# Side-chain swaps in a minibinder for an EthD domain-containing protein

The target was an EthD domain-containing protein from Actinomycetes.

Target sequence: MPRQVKLGLIKEPFVTKISIFLTRRADLTHAEFVDYWTQKHNALIASLPAGEVPVRRYVQLLPTNDEIPGVTNAVYDGVAEVWVDDVADAARWFTSDTYTTVVAEDEEKFLDRSQTRFLYTTESPVFG

Starting binder sequence: SSGLTPAEMVKELKKMLKALIKKARKAVDSGNVTEKDVKEVARMLKEILKLIKEVKASPGATKEQKFAVNYIEGMAKFQFSALLIAKASQ

All structures and outcomes here were computed predictions, not laboratory measurements.

## 1. M75D

Met75, on the binder's third helix, lay against the target's Tyr99, Thr100, Ala104 and Arg113. With aspartate in its place, predicted binding was greatly reduced. The mutant could not be placed on the target with confidence. A short, charged side chain was probably a poor substitute for methionine's flexible nonpolar surface, even with an arginine nearby.

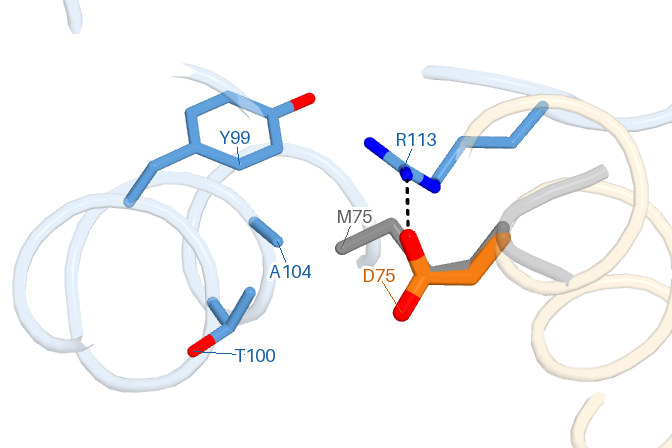
M75D, with the old side chain in gray, the new one in orange, and target Tyr99, Thr100, Ala104 and Arg113 in blue. Dashes in these pictures mark polar contacts in a single prediction; a bond that most other predictions lack is treated as absent in the text.

## 2. V28A+F78L

Val28, on the binder's first helix, touched target Arg92, while Phe78, on the third, met the target's aromatic Phe94, Tyr99 and Phe118. The double mutant ranked far worse and had no reliable bound arrangement. Both swaps removed nonpolar bulk, which may have loosened the fit, but neither could be blamed individually.

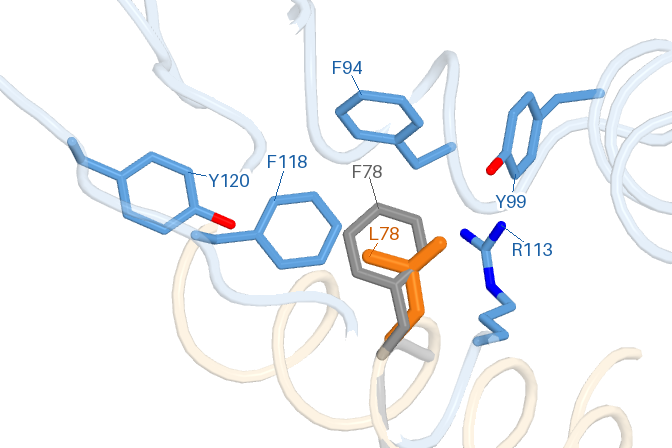
F78L near target Phe94, Tyr99 and Phe118, with the mutant overlaid on the earlier design's pose.

## 3. E73F+M75Q

Binder Glu73 only grazed target Ser114, whereas Met75 covered the target patch around Tyr99 and Arg113. Swapping both gave a much poorer predicted binder, whose position was uncertain. Glutamine has roughly methionine's reach, so its polar amide may have been the difficulty, although the added phenylalanine could also have contributed.

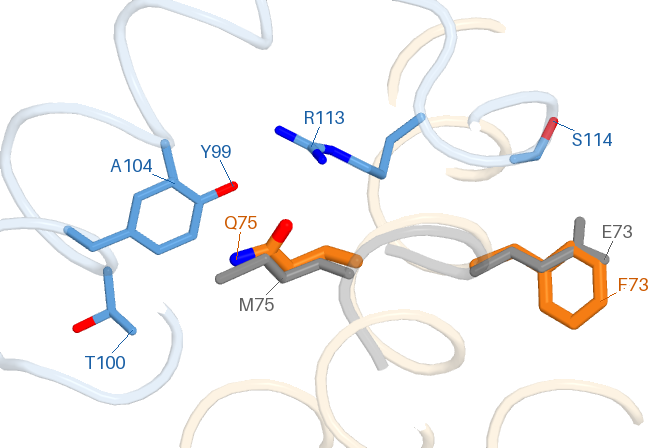
E73F+M75Q beside target Tyr99, Thr100, Ala104, Arg113 and Ser114.

## 4. R25T+F67Y

The binder's Arg25 formed a salt bridge with target Asp97 and rested on Thr95 and Ser96 beside it. Binder Phe67 touched the target's own Arg25 and Asp27. These swaps were predicted to impair binding severely, and no dependable complex emerged. Threonine lacks the length and charge needed for the salt bridge, a plausible cause, though the tyrosine's effect was not separated.

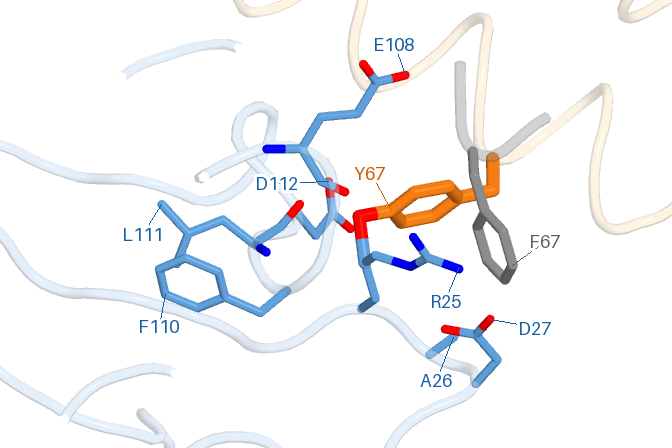
F67Y among target residues including Arg25, Asp27 and Asp112.

## 5. S81Q

Ser81, on the binder's third helix, made marginal contact with target Tyr120. Glutamine improved predicted binding, and this mutant became the best design so far. The new side chain had no consistent target partner, so the contacts did not explain the gain. Glutamine favors helices more than serine does and may have steadied the binder.

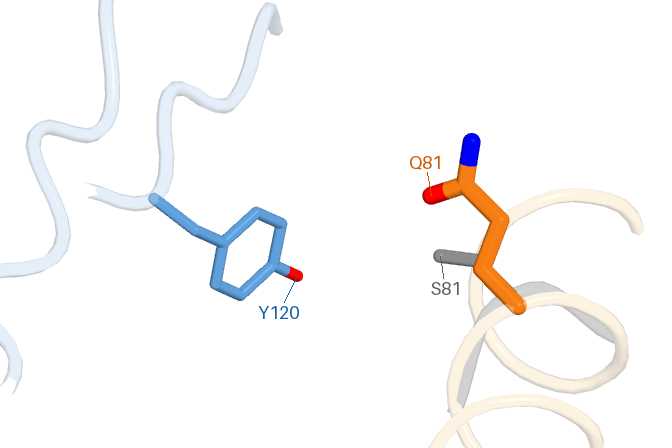
S81Q next to target Tyr120.

## 6. I85M+A86W

Near the end of the third helix, binder Ile85 sat against target Val87, Ala91 and Tyr120, and binder Ala86 brushed that same alanine. The mutant ranked far below the best design so far. Its placement was unresolved. Tryptophan may have been too bulky, or methionine may have fitted the nonpolar patch less well than branched isoleucine.

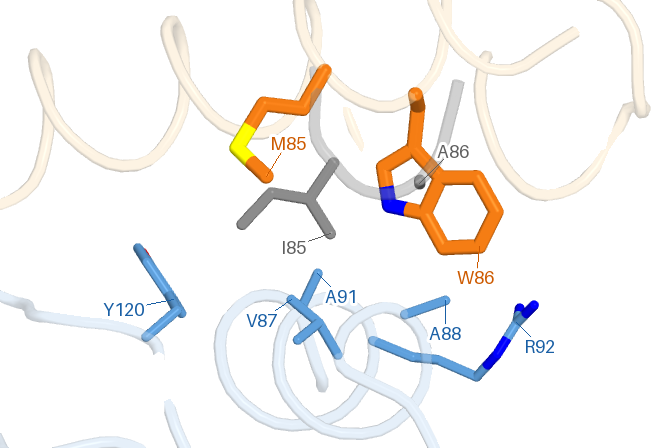
I85M+A86W with target Val87, Ala88, Ala91, Arg92 and Tyr120.

## 7. Y71D

Binder Tyr71 leaned on the target's Ala104, Glu108 and Arg113. The aspartate mutant was a better predicted binder, and the swap was carried forward with S81Q.

Asp71 formed a salt bridge with target Arg113, while lying close to the like-charged Glu108. Elsewhere, binder Glu64 lost both a salt bridge to target Arg25 and an unfavorable approach to target Asp27, which binder Phe67 also stopped touching. The new ion pair probably outweighed the repulsion and the lost contacts.

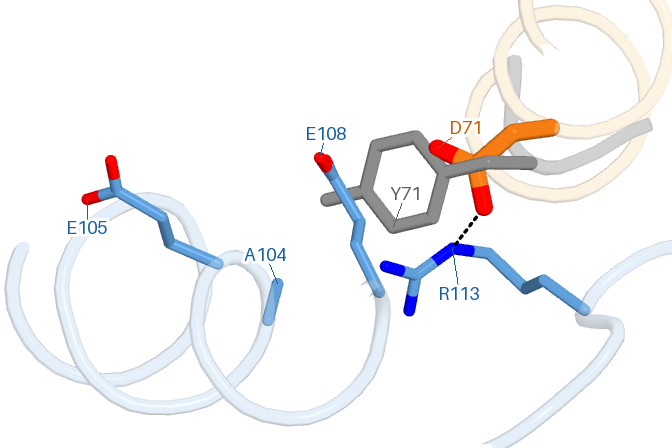
Y71D facing target Ala104, Glu105, Glu108 and Arg113.

## 8. A82S

Binder Ala82 met target Ala91, one small side chain against another. Serine left predicted binding essentially unchanged and was not kept. It made the same contact, suggesting that there was room for a hydroxyl group but little to gain from one.

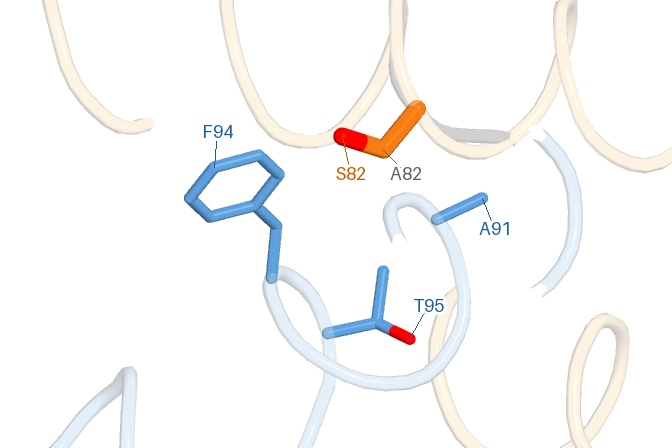
A82S near target Ala91, Phe94 and Thr95.

## 9. S89A

Ser89, almost at the binder's C terminus, touched target Ala88. The alanine mutant ranked about the same, so serine stayed. Alanine preserved the contact, which implied that the hydroxyl mattered little at this edge of the interface.

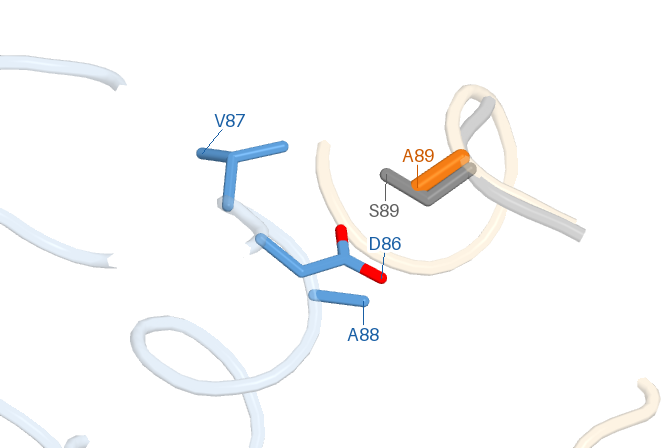
S89A beside target Asp86, Val87 and Ala88.

## 10. R25T+S89K

These swaps replaced binder Arg25, the partner of target Asp97, and binder Ser89, the neighbor of target Ala88. Predicted binding was sharply reduced, leaving no trustworthy view of the contacts. Both mutants containing R25T had now fared badly. That pointed toward the lost salt bridge, although each carried a second swap.

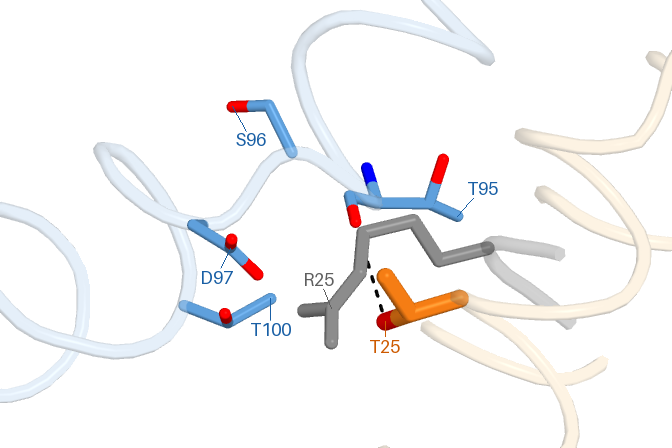
R25T with target Thr95, Ser96, Asp97 and Thr100.

## 11. V28S+I85Y

In the best design so far, Val28 touched target Arg92, and Ile85 touched target Val87 and Tyr120. Changing both produced a far poorer predicted binder with no settled orientation. Serine offered less nonpolar surface and tyrosine demanded more room, so either might have disturbed the fit.

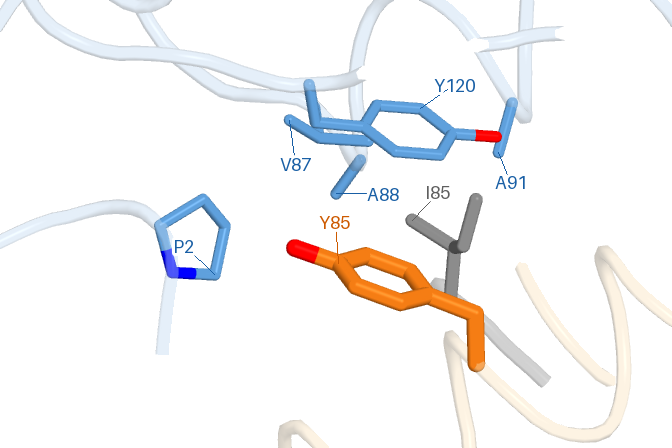
I85Y amid target Pro2, Val87, Ala88, Ala91 and Tyr120.

## 12. F67R

Binder Phe67 now lay against the target's loop residues Arg25 and Asp112. Arginine was predicted to impair binding. It brought a positive charge close to target Arg25, and binder Asp71 lost its contact and salt bridge with target Arg113. Repulsion where a neutral ring had been may have shifted this stretch of the helix.

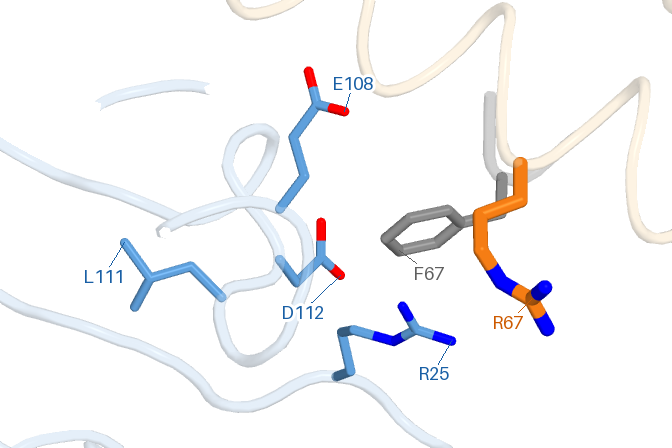
F67R near target Arg25, Glu108, Leu111 and Asp112.

## 13. F67Q+M75F

Binder Phe67 contacted target Arg25 and Asp112, while Met75 at this stage rested only on target Arg113. With both swapped, the mutant ranked far worse.

Gln67 scarcely reached the ring's former partners. Phe75 touched target Tyr99, Thr100, Ala104 and Arg113, but binder Asp71 lost its bridge to Arg113 and lay near target Asp112 instead of Glu108. Broader contact at position 75 apparently could not offset these losses, and may have helped cause them.

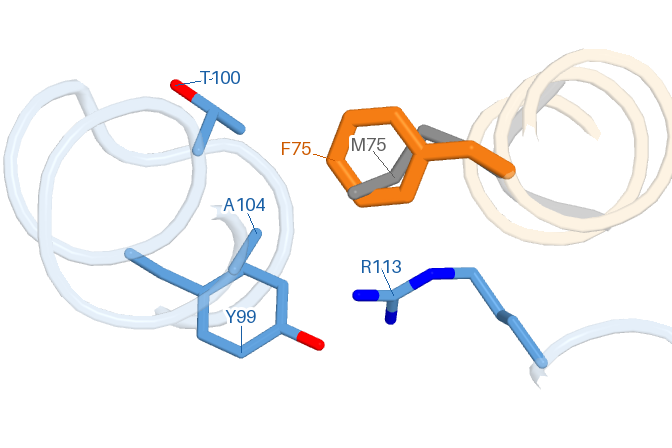
M75F against target Tyr99, Thr100, Ala104 and Arg113.

## 14. M75V

Binder Met75, in contact with target Arg113, was next swapped alone. Valine greatly reduced predicted binding. It still touched Arg113, so the contacts offered no clear explanation. Valine is shorter, branches next to the backbone and suits helices less well, suggesting that nonpolar character alone was not enough here.

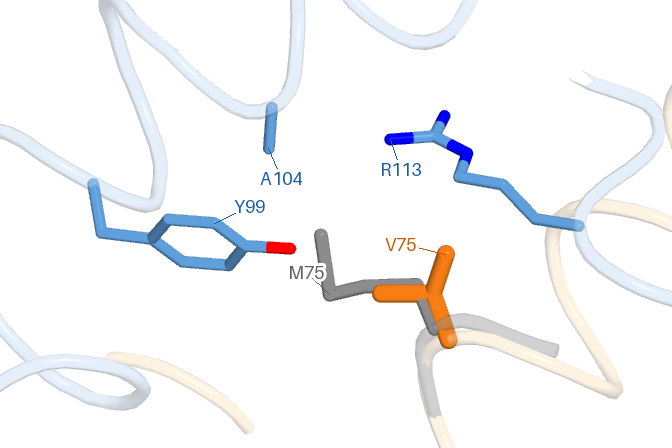
M75V alongside target Tyr99, Ala104 and Arg113.

## 15. V28A+A82E

Binder Val28 and Ala82 touched adjacent target residues, Arg92 and Ala91 respectively. The pair of swaps was predicted to impair binding heavily, and the complex was poorly defined. Glutamate may have crowded a spot that had accepted serine. However, V28A had also appeared in an earlier unfavorable pair and remained a possible cause.

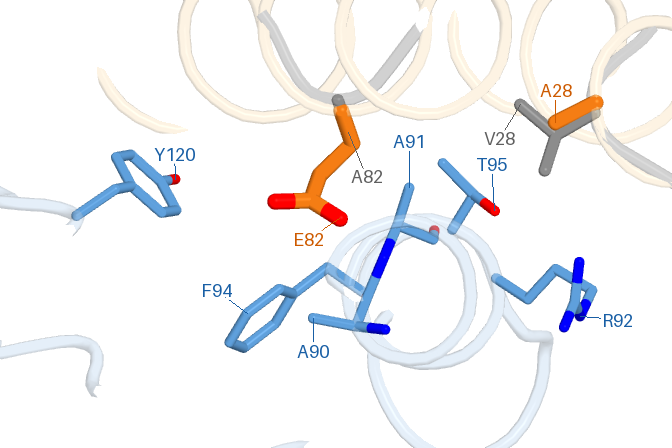
V28A+A82E near target Ala91, Arg92 and Thr95, with the mutant superimposed on the earlier design's pose.

## 16. V28Y

This mutant changed only binder Val28, which lay against target Arg92. It was a much poorer predicted binder, with no credible placement. Tyrosine can stack favorably on arginine, but here its large ring probably did not fit the space that valine occupied.

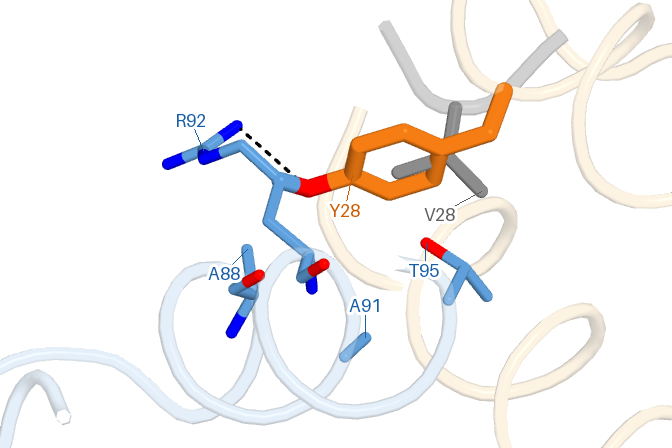
V28Y with target Ala88, Ala91, Arg92 and Thr95.

## 17. D71L

Binder Asp71 touched the target's oppositely charged Arg113 and like-charged Glu108. The leucine mutant ranked far worse, and its contacts could not be assigned reliably. Removing the charge eliminated attraction and repulsion together, so the result suggested that the salt bridge was worth more than relief from Glu108.

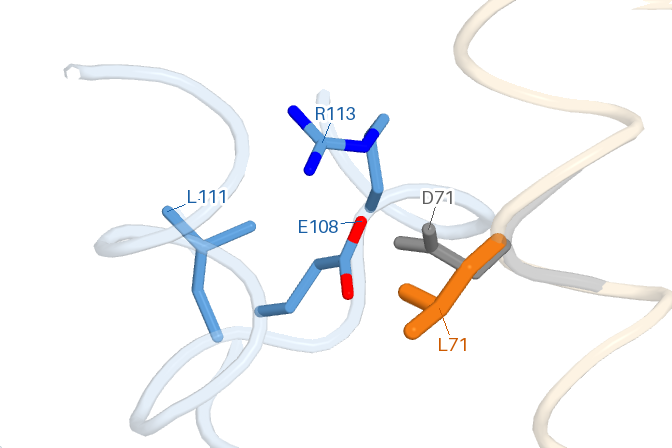
D71L near target Glu108, Leu111 and Arg113, with the mutant overlaid on the earlier design's pose.

## 18. K56R+F78L

Lys56, on the binder's second helix, had no lasting target contact, while Phe78 met target Phe94, Tyr99 and Phe118. Predicted binding was improved, and both swaps were kept.

Leu78 retained those aromatic partners, and Arg56 found no steady partner. Binder Arg25 gained hydrogen bonds to target Thr100 and the backbone of Thr95 while leaving Ser96. Binder Glu64 regained its salt bridge with target Arg25, and binder Ser89 lost touch with target Ala88. The smaller leucine may have let the helices settle differently, although neither swap was tested alone. Its acceptance here cast further suspicion on V28A in the second mutant, albeit in a different background.

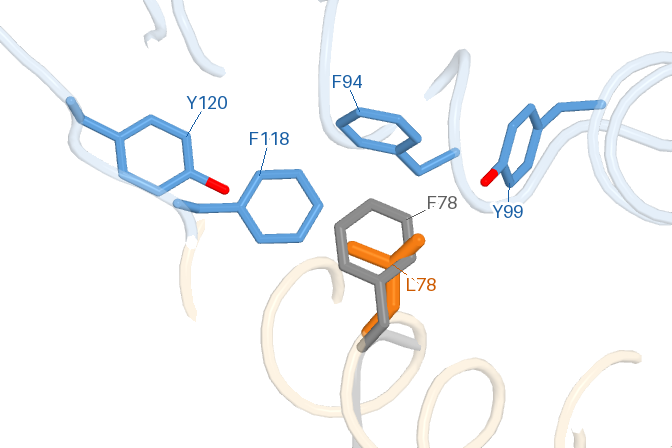
F78L among target Phe94, Tyr99, Phe118 and Tyr120.

## What the predictions favored

The best design overall carried K56R+Y71D+F78L+S81Q. It ranked far better than the start, and its interface was predicted with confidence.

Final binder sequence: SSGLTPAEMVKELKKMLKALIKKARKAVDSGNVTEKDVKEVARMLKEILKLIKEVRASPGATKEQKFAVNDIEGMAKLQFQALLIAKASQ

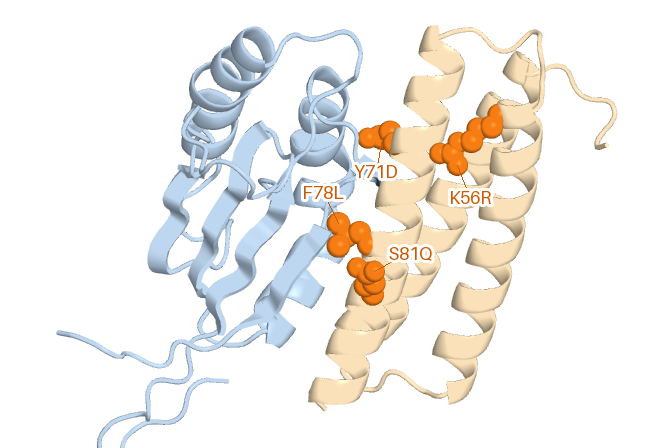
The final complex, with the target in pale blue, the binder in pale orange and side chains that differ from the start as orange spheres.

The binder's third helix carried most of the modelled interface. The predictions favored nonpolar side chains along it: Leu78 against the target's aromatic cluster, flexible Met75 against target Tyr99 and Arg113, Phe67 against the target's Arg25 loop, and Ile85 against target Val87, Ala91 and Tyr120. Position 82 accepted small residues, and glutamine was preferred to serine at 81 without a steady contact. On the first helix, Val28 outranked every mutant that replaced it.

Charge pairing complemented this packing, with binder Asp71 matched to target Arg113 and, on less direct evidence, binder Arg25 to target Asp97. Binder Asn70 and Gln79 formed hydrogen bonds to the backbones of target Ser114 and Phe94 respectively, but were never varied.

The predictions argued against aspartate or valine at binder position 75, positive charge at 67, a bulky ring at 28 and loss of the negative charge at 71. Paired swaps also cautioned against shortening binder Arg25 or Val28, and against large side chains at 82, 85 and 86.